# Reshaping a nanobody against a Rhizophagus lipid transfer protein

A phenylalanine on one of the target's strands sits among several side chains from a nanobody's binding loops. The target is the phosphatidylglycerol/phosphatidylinositol transfer protein of Rhizophagus. Every structure and outcome here is a computed prediction, and none comes from an assay.

Target sequence: MTDASQLSQCSGNYPDPVIVTIIPDPPVFGQNIQFIVSLVPYITVEVGAFVDIQVNKPDMIIPFSVQQDICNDNYVNCPIPASNQQYHYTSPTYFLNGTESFTTYVKARLVNPDNTILSCVEGIFTILGGN

Starting nanobody: QVQLVESGGGLVQAGGSLRLSCAASRRISSFNQMAWFRQAPGKEREFVAKILVELNAATYGDSVKGRFTISRDKGKNTVYLQMDSLKPEDTAVYYCAATTSNFDRSEAEGFDYWGQGTQVTVSS

Predicted complex (target, then binder):
Amino acid sequence: MTDASQLSQCSGNYPDPVIVTIIPDPPVFGQNIQFIVSLVPYITVEVGAFVDIQVNKPDMIIPFSVQQDICNDNYVNCPIPASNQQYHYTSPTYFLNGTESFTTYVKARLVNPDNTILSCVEGIFTILGGN
Amino acid sequence: QVQLVESGGGLVQAGGSLRLSCAASRRISSFNQMAWFRQAPGKEREFVAKILVELNAATYGDSVKGRFTISRDKGKNTVYLQMDSLKPEDTAVYYCAATTSNFDRSEAEGFDYWGQGTQVTVSS
Repeated sequence: MTDASQLSQCSGNYPDPVIVTIIPDPPVFGQNIQFIVSLVPYITVEVGAFVDIQVNKPDMIIPFSVQQDICNDNYVNCPIPASNQQYHYTSPTYFLNGTESFTTYVKARLVNPDNTILSCVEGIFTILGGN
Repeated sequence: QVQLVESGGGLVQAGGSLRLSCAASRRISSFNQMAWFRQAPGKEREFVAKILVELNAATYGDSVKGRFTISRDKGKNTVYLQMDSLKPEDTAVYYCAATTSNFDRSEAEGFDYWGQGTQVTVSS
């Protein structure tokens, strides 16, 4: 087995459980990756919702973060009305530039425009070196 | 003050290649995202490619996927655009852009710092 990324639910209570699948897993530099996100939207995902992604390494003084608007016709049609049914989202394709394996700690949160945190996953994210 | 300076533009025949460079006046790790845009005469600026600087993760506009590659060299404070299989439609002024905002956008409005541009002309 490989050293796959290990993302699990953050501690605390979040209303909309989510599972993140990384394709390929583990991701490899020099290849395209995508994320498949499965969520159950017990609370409506409103127009303006975004994913907040924070990346941190033990020796990093300032963590890297990025926020992605997920509500558009190419990804997710918001609002996603509250329900107990599973909803699937596939991210854009990213090309990973790099040569050496990269291991970091990631926290990703789905955030409504009122700043309610709907979902949170965290864990180790490893990108394997290309050749 | 942040300065971005593009270089590497010029005239090239269709099917050829060019490599653009964007030199930043400070460490590129101080930016969240850096990007290339282009603008042909009479047209709006078009997104070409973007890199999430610290993650080294790239996304591309549909018209350039598979032909252009954005990369960075943190040691030289430089971002590159390798342009292969060039077409006359790629003729434009190419601009380097950067932002410290963590909001991931591919529109020109999402970028705070801009270079002066470098001309790329692809002859048939």

Residues are numbered sequentially along each chain, without an antibody numbering scheme. That phenylalanine is target F64. The binder's CDR1 and CDR2 loops meet it, CDR2 also runs alongside target Y94 to N97, and CDR3 lies against target S65 to D69. Each mutant is made from the running best and compared with it, and every change is to the binder.

## N32L, L55Y and A57M

Q: Binder N32, in CDR1, rests on target F64 and hydrogen-bonds to the backbone of S65. In CDR2, L55 contacts target V55 and F64, while A57 grazes target Y94, F95 and L96. What do N32L, L55Y and A57M do together?

A: The predicted effect is strongly negative. No reliable binding pose emerges, so the new contacts are unknown. Leucine cannot make the side-chain hydrogen bond, and the larger CDR2 residues may crowd the interface.

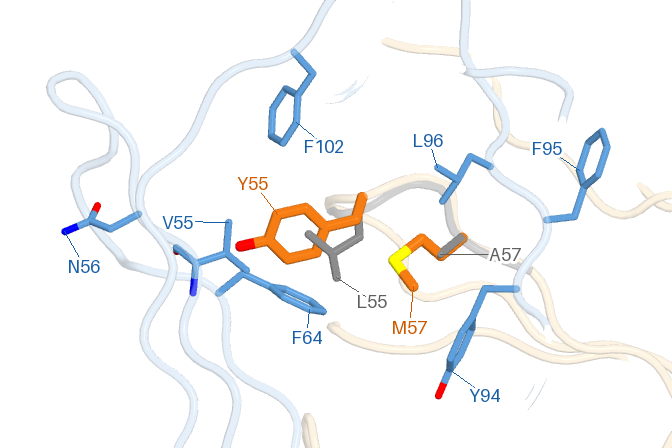
L55Y and A57M laid onto the earlier pose near target V55, F64 and Y94 to L96, with old side chains gray, new ones orange and target residues blue. Dashes in these pictures mark polar contacts in a single prediction; a bond that most other predictions lack is treated as absent in the text.

## E54L, N102L and D104Y

Q: Binder E54, in CDR2, lies against target M60 and F64. In CDR3, N102 hydrogen-bonds to target S65 and D104 to target Q68, and both pair with the Q67 backbone. How does a mutant with E54L, N102L and D104Y fare?

A: It has a large negative predicted effect and no dependable pose. Replacing these polar side chains probably dismantles the hydrogen bonding along the target strand, though no single change can be blamed.

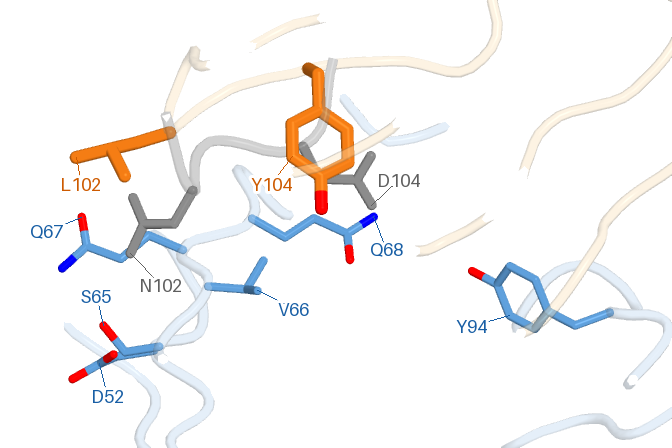
D104Y and N102L beside target D52, S65 to Q68 and Y94.

## N32F

Q: Binder N32 touches target F64 and bonds to the S65 backbone. What comes of N32F alone?

A: The predicted effect is negative. F32 contacts target F64 and V66 but cannot make the hydrogen bond. Binder N102 gains a bond to the S65 backbone and F103 reaches target F50, yet binder L55, T59 and D104 lose packing on target V55, Y94 and V66 respectively. The ring seems to cost more than it adds.

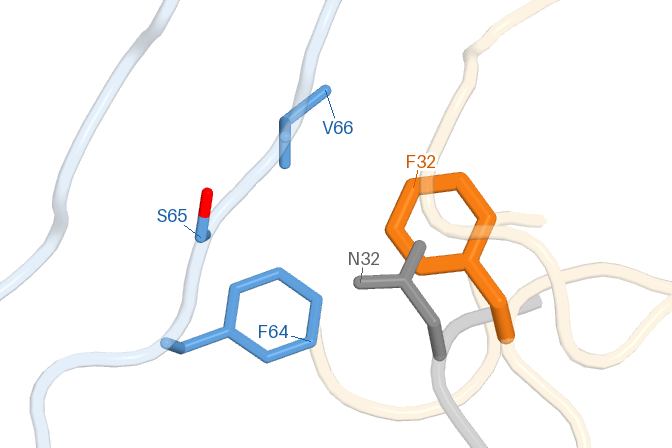
N32F with target F64, S65 and V66.

## F103Y

Q: Binder F103, in CDR3, leans on target Q67 and D69. What happens when F103Y adds a hydroxyl?

A: The predicted effect is sharply negative, and the binder has no trustworthy placement. The earlier contacts do not explain why so small an addition matters so much.

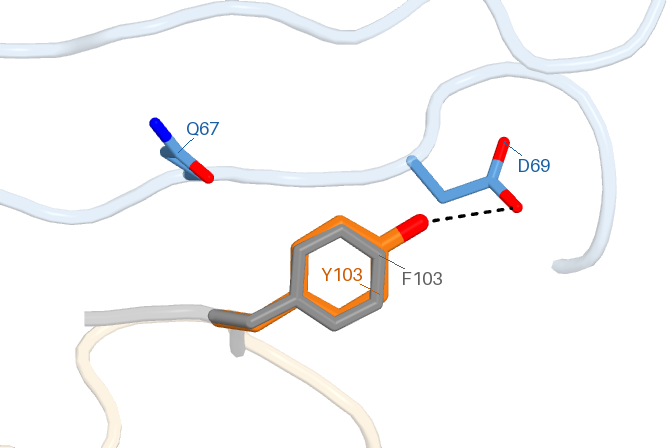
F103Y next to target Q67 and D69.

## F103R

Q: What if the same ring, lying against target Q67 and D69, is replaced through F103R?

A: Here the predicted effect is positive, and this mutant becomes the running best. R103 only brushes target Q67, so the ring's packing appears dispensable. A flexible, positively charged side chain may suit the polar surface near acidic D69, although no salt bridge appears.

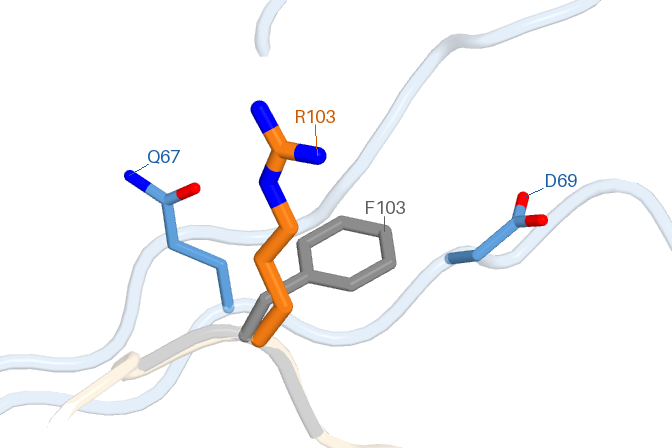
F103R next to target Q67 and D69.

## N32H

Q: Binder N32 still contacts target F64 and the S65 backbone. How does N32H compare?

A: The predicted effect is neutral, so N32 stays. H32 touches target F64 and V66, as phenylalanine does, but keeps the bond to S65. This suggests that the hydrogen bond matters more than extra packing.

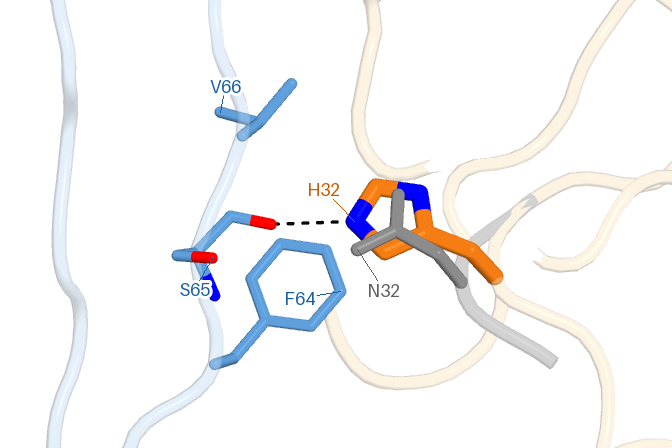
N32H with target F64, S65 and V66.

## N32Y, L52Y and A58L

Q: Binder N32 and the CDR2 residue L52 both touch target F64, and binder A58 pairs its backbone with target F95. What follows from N32Y, L52Y and A58L?

A: A strongly negative effect is predicted, with no convincing pose. All three side chains grow, which may hold the backbones too far apart to pair.

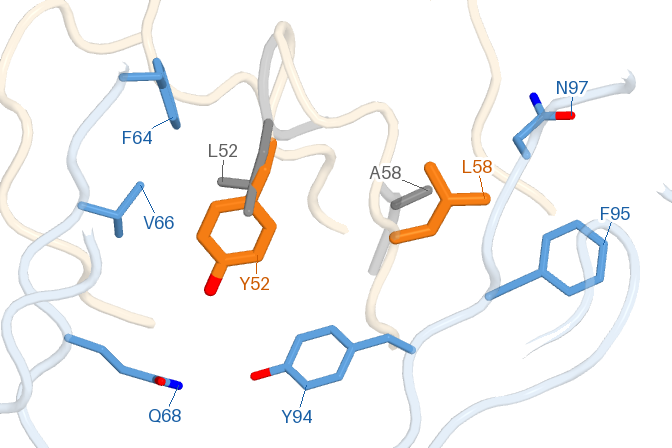
A58L and L52Y among target F64, V66, Q68, Y94, F95 and N97.

## V53L

Q: Binder V53, in CDR2, makes no lasting contact with the target. Does V53L matter?

A: Its predicted effect is negative. L53 makes no lasting contact either, but binder N56 loses a hydrogen bond to target N97. A small shift in the loop may be responsible.

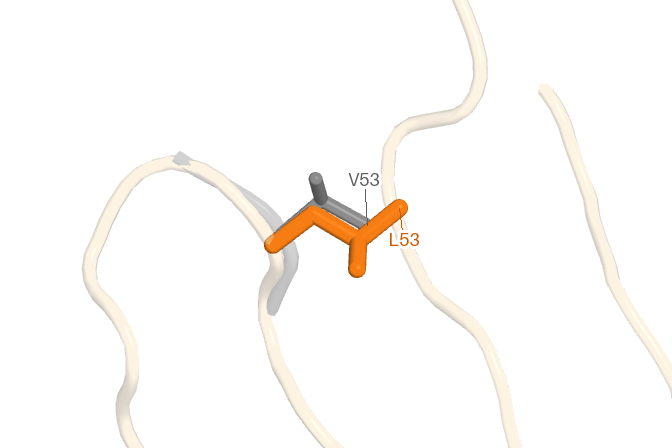
V53L, with no target residue close enough to draw.

## I28T, S30G and N56Y

Q: Binder I28 and S30, in CDR1, have no steady partners on the target. Binder N56, in CDR2, pairs backbones with target N97 and makes further hydrogen bonds to it. What do I28T, S30G and N56Y bring?

A: Together they have a positive predicted effect, and all three enter the running best. T28 and G30 still make no steady contact. Y56 keeps only the backbone pairing among those bonds and lies across target N97 and G98. Binder A57 and A58 now pack against target Y94 and F95, and framework K74 forms a salt bridge with target E100. CDR2 seems to sit more snugly, but the credit cannot be divided.

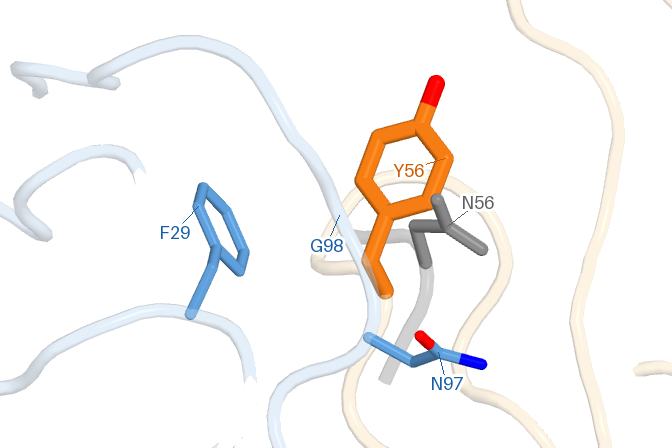
N56Y near target F29, N97 and G98.

## Y56A, A57T and A58T

Q: Binder Y56 covers target N97 and G98, A57 touches target Y94, and A58 pairs with target F95. What results from Y56A, A57T and A58T?

A: The predicted effect is heavily negative, and no pose can be trusted. Alanine removes the ring's packing, and branched threonines may fit poorly where the chains run close together.

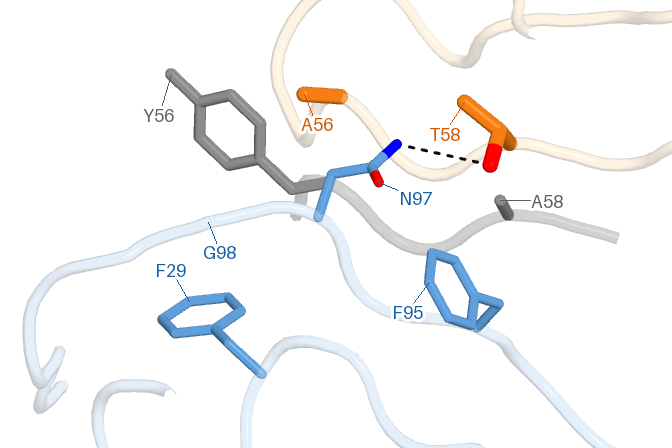
Y56A and A58T near target F29, F95, N97 and G98.

## V53L, Y56D and R103W

Q: Binder V53 now skims target F64, Y56 rests on target N97 and G98, and R103 brushes target Q67. How do V53L, Y56D and R103W work out?

A: This mutant's predicted effect is large and negative. L53 has no steady contact, D56 adds hydrogen bonds to target N97 but leaves G98, and W103 packs against target F50, Q67 and D69. Binder N102 gains packing on target S65. However, the bond from binder N32 to S65 disappears, as do A58's packing on target F95 and K74's salt bridge. Those losses may outweigh the gains, and an aspartate may be unwelcome near acidic target E100.

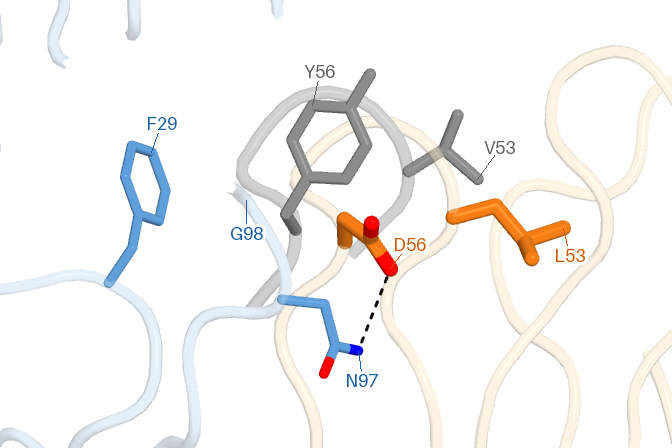
Y56D and V53L, with target F29, N97 and G98.

## V53P, E54G and N102R

Q: Binder V53 skims target F64. E54 touches target M60 and F64 and now forms a salt bridge with target K57, while N102 bonds to target S65 and Q67. What about V53P, E54G and N102R?

A: The effect is predicted to be strongly negative, leaving the pose unresolved. Glycine cannot make the salt bridge, proline beside it could reshape CDR2, and arginine may be too long to replace N102.

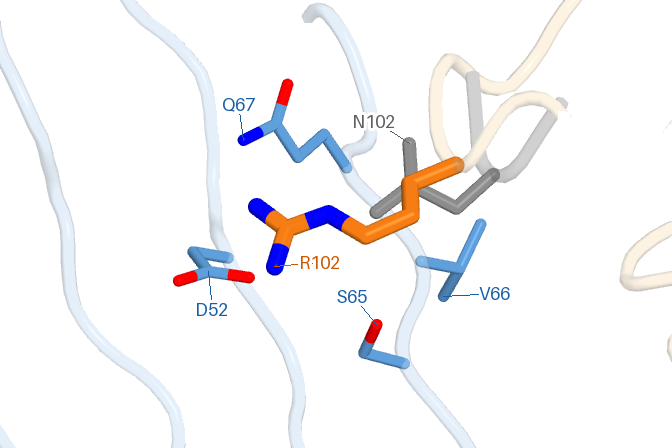
N102R beside target D52, S65, V66 and Q67.

## N32V, A57W and R103Q

Q: Binder N32 contacts target F64 and S65, A57 sits on target Y94, and R103 lightly touches target Q67. Where do N32V, A57W and R103Q lead?

A: They give a negative predicted effect. V32 touches target F64 and V66 without bonding to S65, W57 reaches target F35, I53 and Y94, and Q103 hydrogen-bonds to target Q67. Binder Y56 adds contacts with target F29 and F102, while binder E54 loses a hydrogen bond to target K57. Extra hydrophobic contact apparently fails to offset the lost bonds or charge.

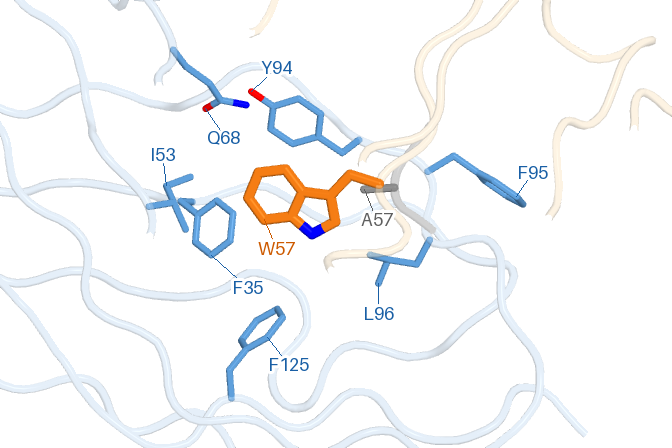
A57W among target F35, I53, Y94, F95 and L96.

## N32V, A58L and N102I

Q: Binder N32 and N102 both hydrogen-bond to target S65, and binder A58 pairs with target F95. What is the outcome of N32V, A58L and N102I?

A: The predicted effect is severely negative, with no credible pose. Neither valine nor isoleucine can supply a side-chain bond to S65, and leucine may obstruct the pairing with F95.

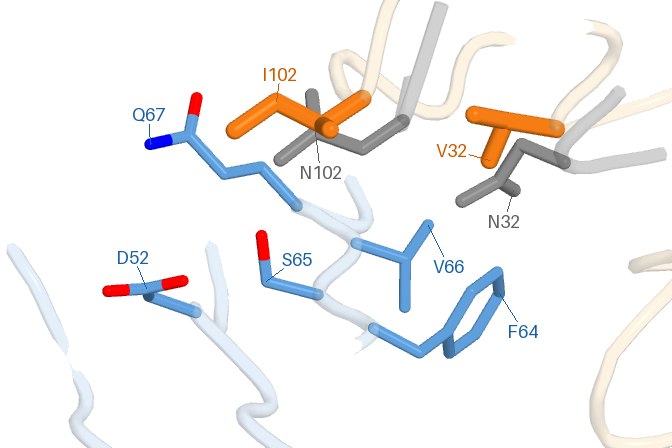
N102I and N32V near target D52 and F64 to Q67.

## F31L, V53L and S106N

Q: Binder F31 in CDR1 and S106 in CDR3 have no steady target contact, and V53 only skims target F64. What do F31L, V53L and S106N do?

A: The predicted effect is positive, and all three carry forward into the running best. L31 and N106 make no steady contact, and L53 just skims F64, so the contacts do not explain the gain. Since V53L alone is negative in an earlier design, its effect may depend on its companions, or the other changes may outweigh it.

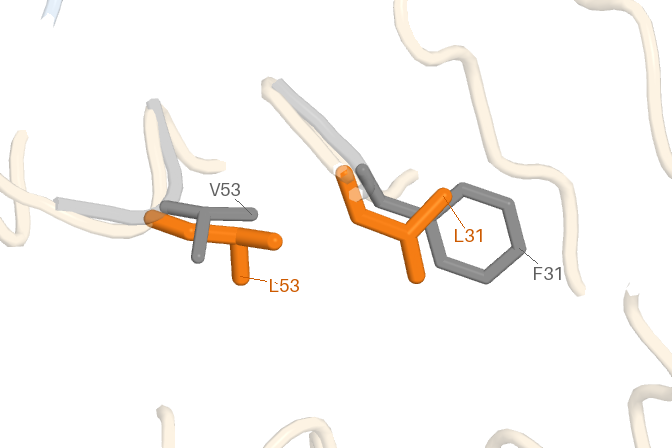
V53L and F31L, with no target residue close enough to draw.

## N32Y, L55Y and A57I

Q: Binder N32 meets target F64 and S65, L55 meets target V55 and F64, and A57 meets target Y94. How do N32Y, L55Y and A57I fare?

A: Their predicted effect is strongly negative, and no reliable pose is found. Two tyrosines may overfill the space around F64, though neither is tested alone.

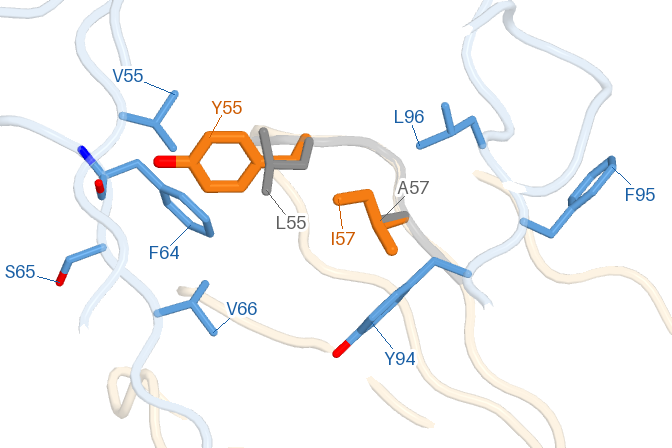
L55Y and A57I laid onto the earlier pose near target V55, F64 to V66 and Y94 to L96.

## The best design

The best design overall combines I28T, S30G, F31L, V53L, N56Y, F103R and S106N. Its predicted binding is far better than the start's, and its interface is modelled with confidence.

Final nanobody: QVQLVESGGGLVQAGGSLRLSCAASRRTSGLNQMAWFRQAPGKEREFVAKILLELYAATYGDSVKGRFTISRDKGKNTVYLQMDSLKPEDTAVYYCAATTSNRDRNEAEGFDYWGQGTQVTVSS

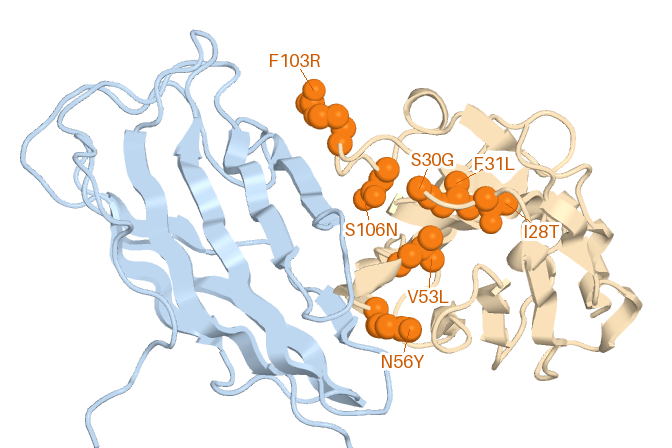
The whole final complex, with the target pale blue, the binder pale orange and side chains that differ from the start as orange spheres.

## What this target wants from a binder

Along target S65 to Q68, the predictions favor compact polar side chains. Binder position 32 should hydrogen-bond to the S65 backbone, as asparagine or histidine does. Binder N102 and D104 pair with the Q67 backbone and bond to S65 and Q68. At binder position 103, arginine is preferred to the aromatic residues tried.

Around target F64 and V66, the favored design keeps moderately sized leucines at binder positions 52 and 55. Binder E54 and K74 supply opposite charges for target K57 and E100. Along target Y94 to G98, it has tyrosine at binder position 56, alanines at 57 and 58, and backbone pairing with F95 and N97. Support for these choices comes from grouped changes and modelled contacts, so it is less direct.

The predictions argue against trading hydrogen bonds for hydrophobic bulk, crowding F64 with rings, or enlarging the CDR2 alanines. Positions with little or no target contact can also matter, and are best judged in the design that carries them.